The surface this nanobody covers belongs to a DUF7455 domain-containing protein from Actinomycetes. An exposed loop runs into a short strand, and beside them a helical stretch and another loop offer a mix of leucines and polar side chains. All structures and outcomes here are computed predictions, and nothing has been measured experimentally.

The target: MNVSSVLNQSASQAVEPLNVADRCDLCGARAYMRAVLMNGPLLFCAHHGKANLEALRAQALRIDDFTDELD

The starting nanobody: QVQLQESGGGLVQPGGSLRLSCAASGFTSPIINMYWVRQAPGEGREWVSVINISRGSTYYADSVKGRFTIARDNVKNTLYLLMDSLKSDDTAVYYCAAFVFDPRTMLLSLHWGQGTQVTVSS

Co-folded model of the target and the binder:
């Protein structure tokens, strides 16, 4: 963990949900996935997030996947 | 064709400084992040620093924090790594990399340069 015990205590915190204001960094549609990289998060709509999941997993410290909220 | 071309490596004494450059050309798709990555002989690649192109957020590995600075010149489309207080452990090939979104294929991809050698030796 240790993403630093002071600043990066995400293992002990609830994952912050994404809402309608959170937009895909690739297309601007509503984001349903967050890839937490070393320099901060990137946000993705379900389409772009799913299409690129392996590339994102290779770089991300954590992926928060909310795409199950879609029909 | 997309190209990343590093330069500025060389031989330097401990405590010295270098500035690496990475010229990006041929990129017609948005670059999301740019990276400096190093590989010492017989070792895996280590992420040294990254900058998000649109937001400017940065990261530095603990081993270089306070000594190295990542910077980008948007006019020249060039990424820099300013290295101060160099140590023998910093000896490695340094690669520039770019994380790019291709809107035609809807895919993200990581593009690598050829590397520039940095040798810190007394």
């Amino acid at each position: 963990m240790n993403v630093s015990s002071v600043l990066n205590q995400s293992a002990s915190q609830a994952v912050e949900p994404l809402n309608v204001a959170d937009r895909c960094d690739l297309c601007g549609a509503r984001a349903y996935m967050r890839a937490v990289l070393m320099n901060g998060p990137l946000l993705f709509c379900a389409h772009h997030g799913k299409a690129n999941l392996e590339a994102l997993r290779a770089q991300a410290l954590r992926i928060d996947d909310f795409t199950d909220e879609l029909d | 064709q997309v190209q990343l071309q590093e330069s500025g490596g060389g031989l330097v004494q401990p405590g010295g400084s270098l500035r690496l450059s990475c010229a990006a050309s041929g990129f017609t798709s948005p670059i999301i992040n740019m990276y400096w990555v190093r590989q010492a002989p017989g070792e895996g690649r280590e992420w040294v620093s990254v900058i998000n192109i649109s937001r400017g957020s940065t990261y530095y590995a603990d081993s270089v924090k306070g000594r190295f600075t990542i910077a980008r010149d948007n006019v020249k489309n060039t990424l820099y790594l300013l290295m101060d207080s160099l140590k023998s452990d910093d000896t490695a090939v340094y690669y520039c990399a770019a994380f790019v979104f291709d809107p035609r294929t809807m895919l993200l991809s990581l593009h690598w340069g050829q590397g520039t050698q940095v040798t810190v030796s007394s």

Numbering runs sequentially along each chain rather than by an antibody scheme. At the start, binder N33, W47, V50, S57 and Y59 gather around the target loop at M38 and N39, while binder R55 forms a salt bridge with target D25. CDR3 reaches across to target L26 and the helical stretch from H48 to Q59. Each variant is built on, and compared with, the best design so far, which we call the template.

## Variant 1: F99T

F99T, in CDR3, underperforms the template in silico. The phenylalanine lies against target L56 and Q59, whereas the threonine variant has no dependable predicted placement. A small, polar side chain probably leaves this partly hydrophobic patch uncovered.

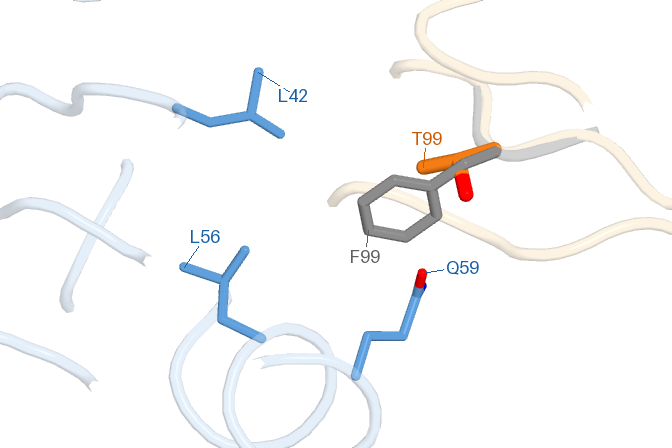
F99T laid onto the template's pose, with the old side chain gray, the new one orange, and target L42, L56 and Q59 blue. The close-ups each come from a single predicted structure, whose polar contacts are dashed; the text follows the consensus of the predictions, so the two can differ.

## Variant 2: T58Y, Y59W, L108R

Combining T58Y and Y59W in CDR2 with L108R in CDR3 gives a variant that underperforms, and its pose is uncertain. In the template, T58 grazes target N39, Y59 covers target M38 and N39, and L108 nestles among target L26, F44, N52 and L56. Putting a charge in that greasy site is a plausible cost, though no edit is tested alone.

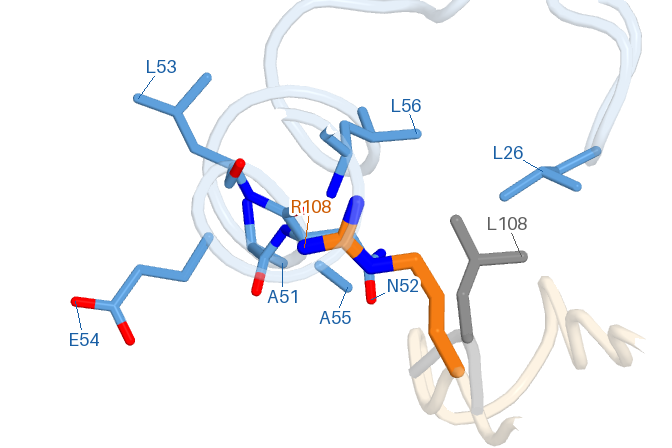
L108R overlaid on the template's pose, near target L26, N52 and L56.

## Variant 3: I51L

With I51L in CDR2, computed performance is about level, and we keep the template. Either side chain only brushes target N39, so the interface seems indifferent to the swap.

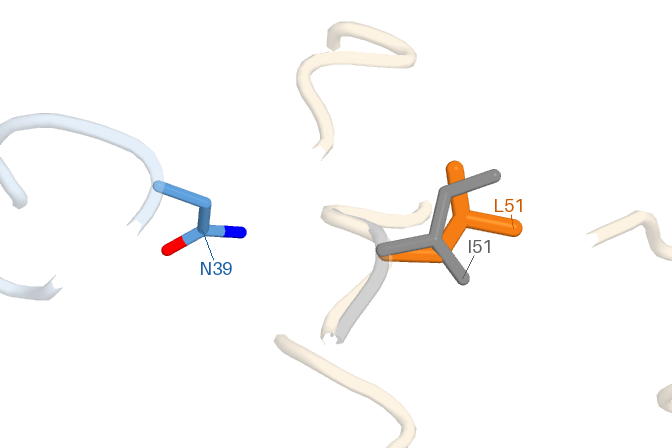
I51L beside target N39.

## Variant 4: L107F

The CDR3 edit L107F performs on a par with the template and is not kept. Leucine skims target A51 and N52; phenylalanine settles against A51, but binder F101 loses its contact with target H48. The gain and loss may cancel.

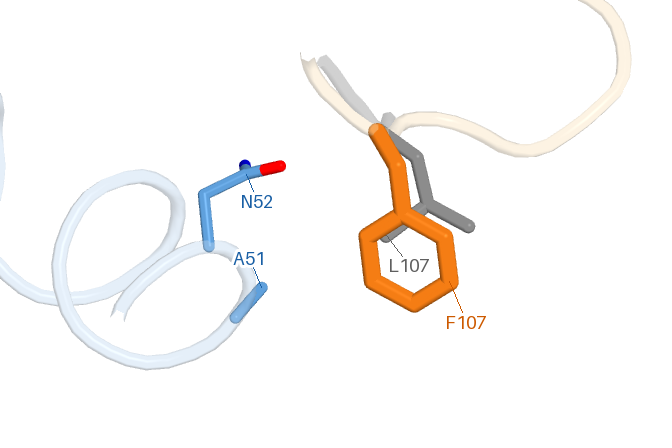
L107F with target A51 and N52.

## Variant 5: N52R, F101Y, L110F

Together, N52R in CDR2 and F101Y and L110F in CDR3 outperform the template by a wide margin in silico, and all three carry forward. The binder's N52 hardly reaches target N39 and L42. Arginine, longer and rich in donors, hydrogen-bonds to target N39 and the backbone of G40 and P41 while lying against L42.

Binder Y101 keeps the ring's contacts with target L26 and H48 and adds a hydrogen bond to H48. F110 rests on target Q59, which leucine only grazes. Elsewhere, binder Y35 gains contact with target M38, and binder R55 loses its bond to the target's P41 backbone. The arginine is an attractive explanation, but we cannot divide the credit here.

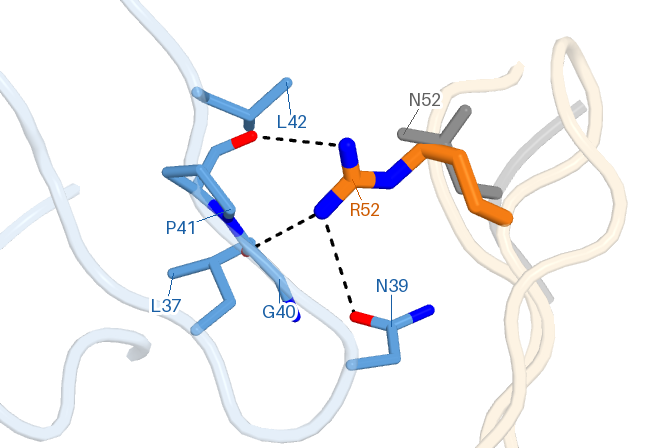
Binder N52R against target N39, G40, P41 and L42.

## Variant 6: N33D, F99L, M106E

N33D in CDR1, with F99L and M106E in CDR3, underperforms the new template badly. D33 loses the hydrogen bond to target N39, and L99 gives up the packing on target L37, L56 and Q59. E106 trades packing on target H47 and H48 for a hydrogen bond to H47. Binder R52 also lets go of the target backbone, so the cost may be spread across the interface.

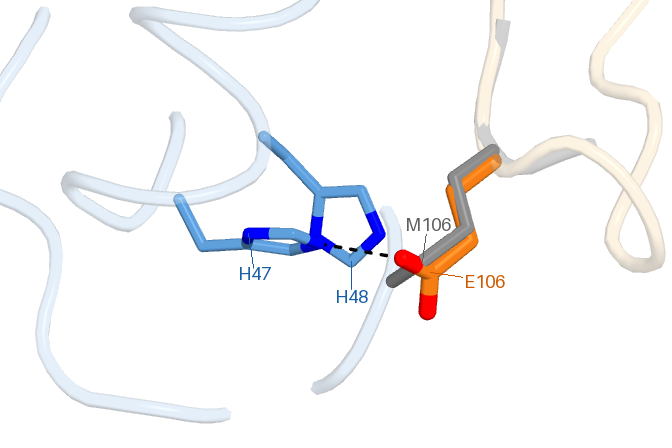
M106E near target H47 and H48.

## Variant 7: I32V, Y101W, L108Y

Next come I32V in CDR1 and Y101W and L108Y in CDR3, which jointly underperform by a large margin. The original residues touch target L42, L26 and H48, and the patch around F44 and L56. The larger rings may crowd the CDR3 face, but without a reliable pose this remains a guess.

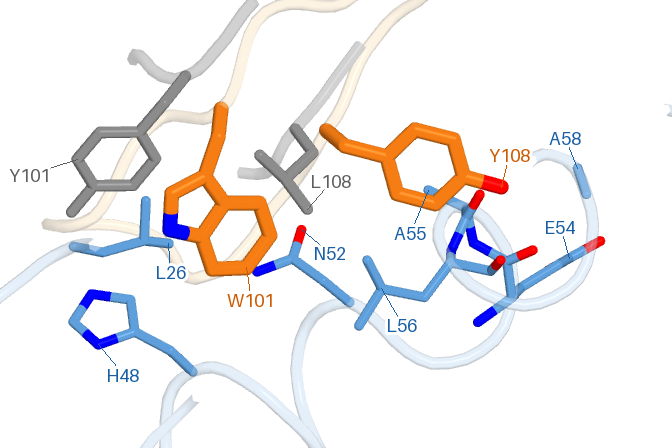
L108Y and Y101W on the template's pose, with target L26, H48, N52 and L56.

## Variant 8: I32W, N33L, Y59W

The variant carrying I32W and N33L in CDR1 and Y59W in CDR2 greatly underperforms, and no convincing complex emerges. Leucine cannot reproduce the side-chain hydrogen bonding of N33, which engages target N39. The tryptophans may also be too bulky where I32 meets target L42 and Y59 meets target M38 and N39.

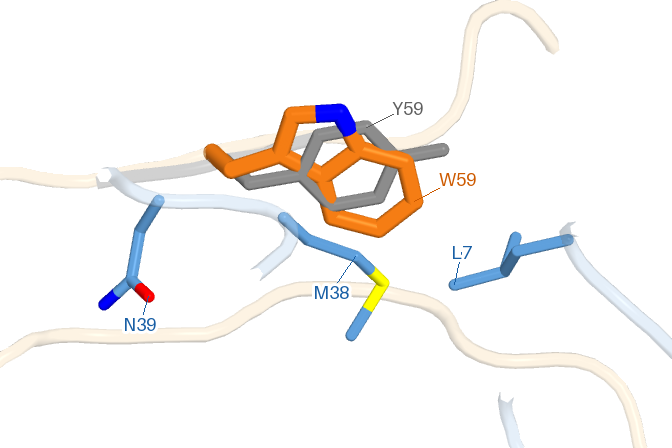
Y59W superimposed on the template's pose, near target M38 and N39.

## Variant 9: S57K, T58P, F99H

With S57K and T58P in CDR2 and F99H in CDR3, the nanobody heavily underperforms and its position becomes unclear. In the template, S57 bonds to target N39 through backbone groups, a geometry that a neighbouring proline could distort. Histidine may also be too polar to replace F99 against target L37 and L56.

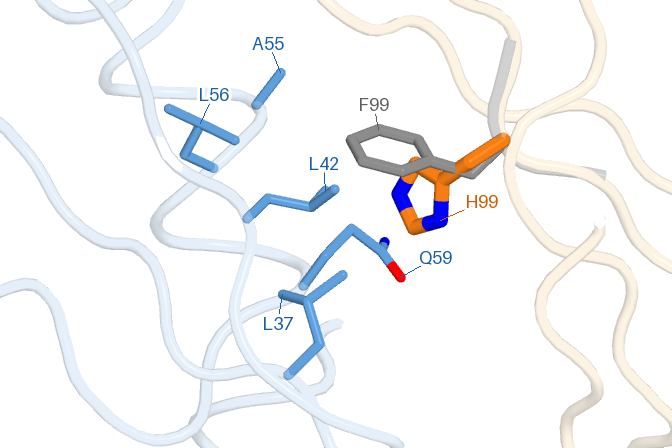
F99H on the template's pose, among target L37, L56 and Q59.

## Variant 10: R52L

On its own, R52L in CDR2 sharply underperforms in silico, leaving no trustworthy pose. A leucine side chain might still touch target L42, but it cannot hydrogen-bond to N39, G40 or P41. Since the shorter asparagine scarcely reaches this loop, the position appears to need both length and donors.

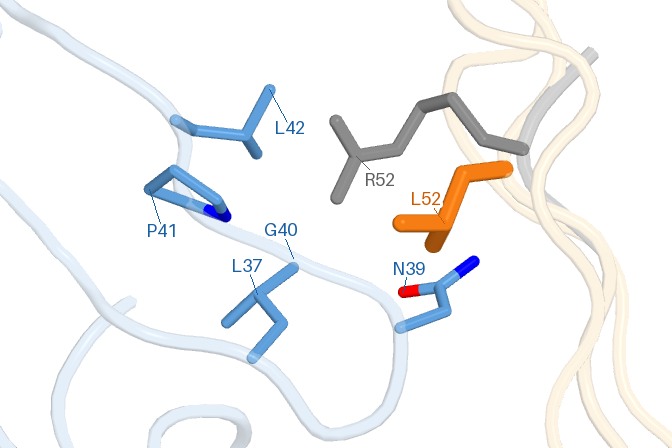
R52L overlaid on the template's pose, beside target N39, G40, P41 and L42.

## Variant 11: Y35M

Y35M, in CDR1, underperforms by a long way. Tyrosine leans on target M38 and hydrogen-bonds to Q59, while the methionine variant cannot be placed with confidence. The rigid ring, its hydroxyl or both probably help span the loop and the helix.

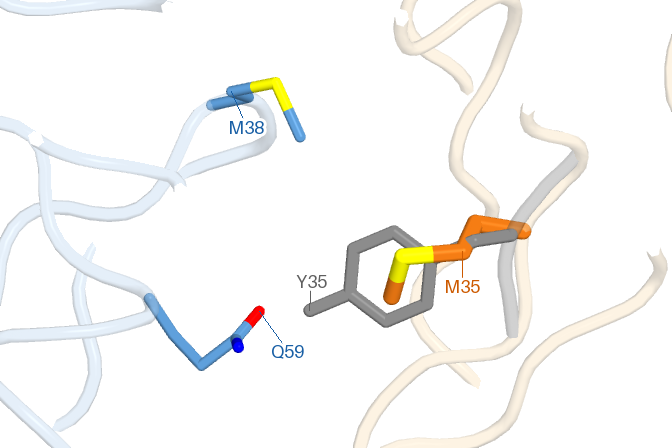
Y35M on the template's pose, with target M38 and Q59.

## Variant 12: Y59F, F99H, Y101F

Y59F in CDR2 plus F99H and Y101F in CDR3 strongly underperforms, with no settled pose. These edits remove a hydroxyl beside target M38 and N39, put a polar ring against target L37 and L56, and remove the hydroxyl near target H48. Every variant that replaces F99 does poorly, which makes that edit a suspect, though it is not isolated here.

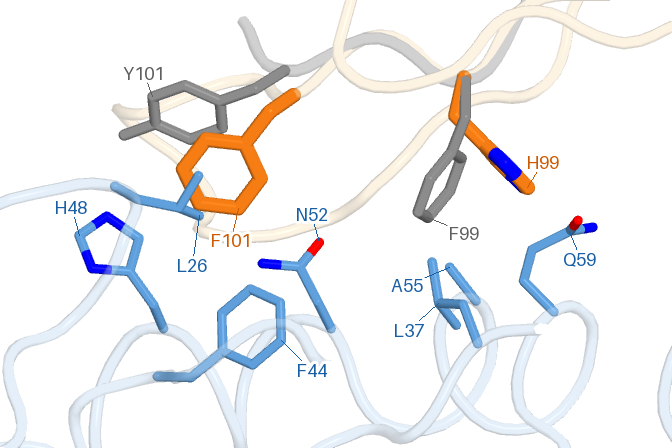
F99H and Y101F laid onto the template's pose, near target L26, L37, H48 and Q59.

## Variant 13: F110N

The single CDR3 edit F110N severely underperforms the template. Phenylalanine lies against target Q59; with asparagine, the predicted complex is unreliable. Leucine also makes little contact here, suggesting that a broad ring suits this glutamine better than a small polar partner does.

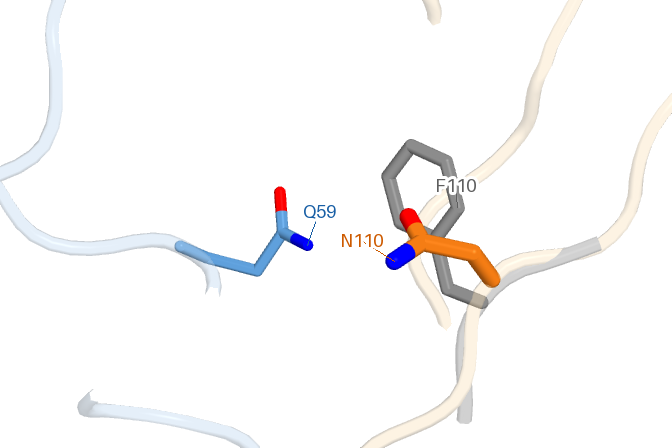
F110N on the template's pose, next to target Q59.

## Variant 14: Y101V

Y101V, in CDR3, outperforms the template in silico and is carried forward. Valine keeps contact with target L26 but gives up both the packing and the hydrogen bond at H48. Meanwhile, binder M106 gains contact with target L26, and binder L107 with target A51. The smaller side chain may let the loop settle more closely, and the tyrosine's hydrogen bond appears dispensable.

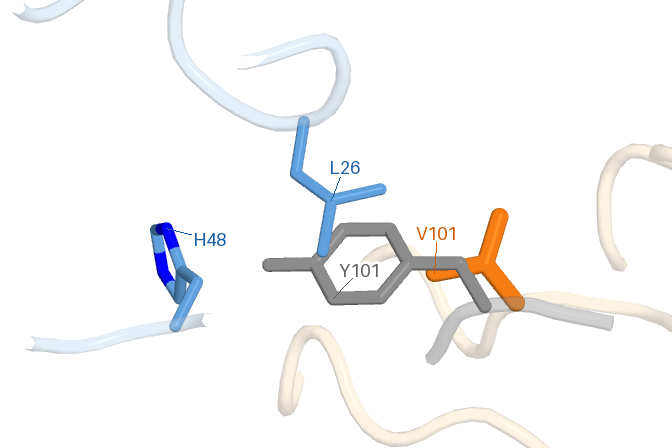
Y101V with target L26 and H48.

## Variant 15: P30R

With P30R in CDR1, the variant outperforms and becomes the template. Proline has no consistent contact with the target, and arginine only just reaches target D25. Charge attraction or a more flexible loop could help, but so faint a contact does not explain the gain.

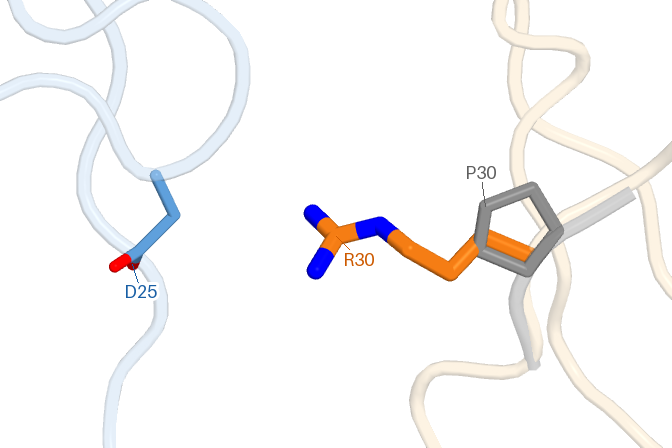
P30R near target D25.

## Variant 16: R30M, R52T, M106G

R30M, R52T and M106G, one in each CDR, together underperform by a wide margin and yield no credible pose. Methionine removes the charge near target D25, threonine is probably too short for the bonds to target N39, G40 and P41, and glycine has no side chain to cover target L26 and H48. Any of these could contribute.

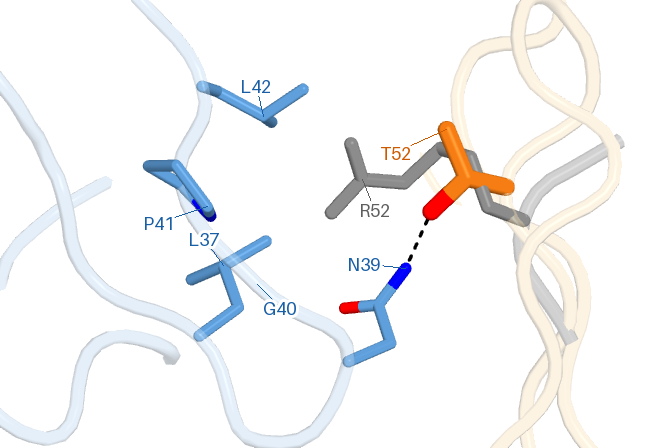
R52T overlaid on the template's pose, with target N39, G40, P41 and L42.

## What this target asks of a binder

The best design is variant 15, which carries P30R, N52R, F101V and L110F relative to the start. It far outperforms the start in silico, and its interface is predicted with confidence.

Its sequence: QVQLQESGGGLVQPGGSLRLSCAASGFTSRIINMYWVRQAPGEGREWVSVIRISRGSTYYADSVKGRFTIARDNVKNTLYLLMDSLKSDDTAVYYCAAFVVDPRTMLLSFHWGQGTQVTVSS

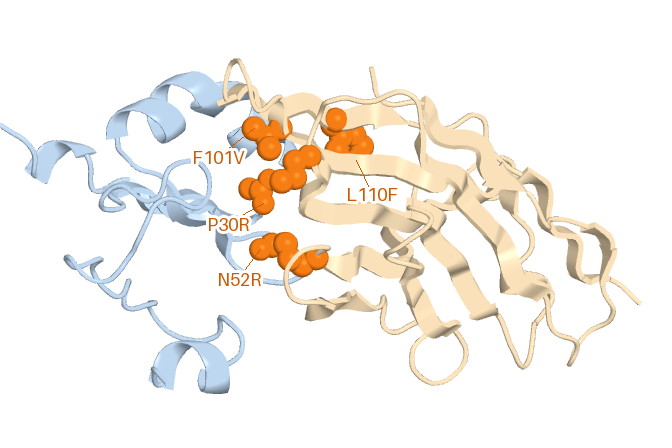
The whole final complex, with the target pale blue, the binder pale orange, and side chains that differ from the start as orange spheres.

Along the target's M38 to L42 segment, the predictions favor hydrogen bonds surrounded by close packing. Binder R52 supplies a long donor that reaches N39 and the target backbone, while binder N33 and S57 also bond to N39. Binder Y35, W47, V50 and Y59 enclose target M38, and binder I32 covers target L42.

Toward the helices, they favor a hydrophobic CDR3: aromatic rings at binder 99 and 110 near target Q59, and a compact valine at 101 against target L26. Binder M106 and L108 add nonpolar packing and backbone bonds to target N52, although neither is edited alone. At the edge, arginine is preferred to proline at binder 30, and positions 51 and 107 tolerate the hydrophobic swaps tried.

The clearest things to avoid, by these predictions, are removing the donors at binder 52, replacing Y35 with methionine, and putting small polar residues at 99 or 110. Charges at 106 or 108 and bulkier rings at already packed positions also look unfavorable, but that evidence comes only from combined edits.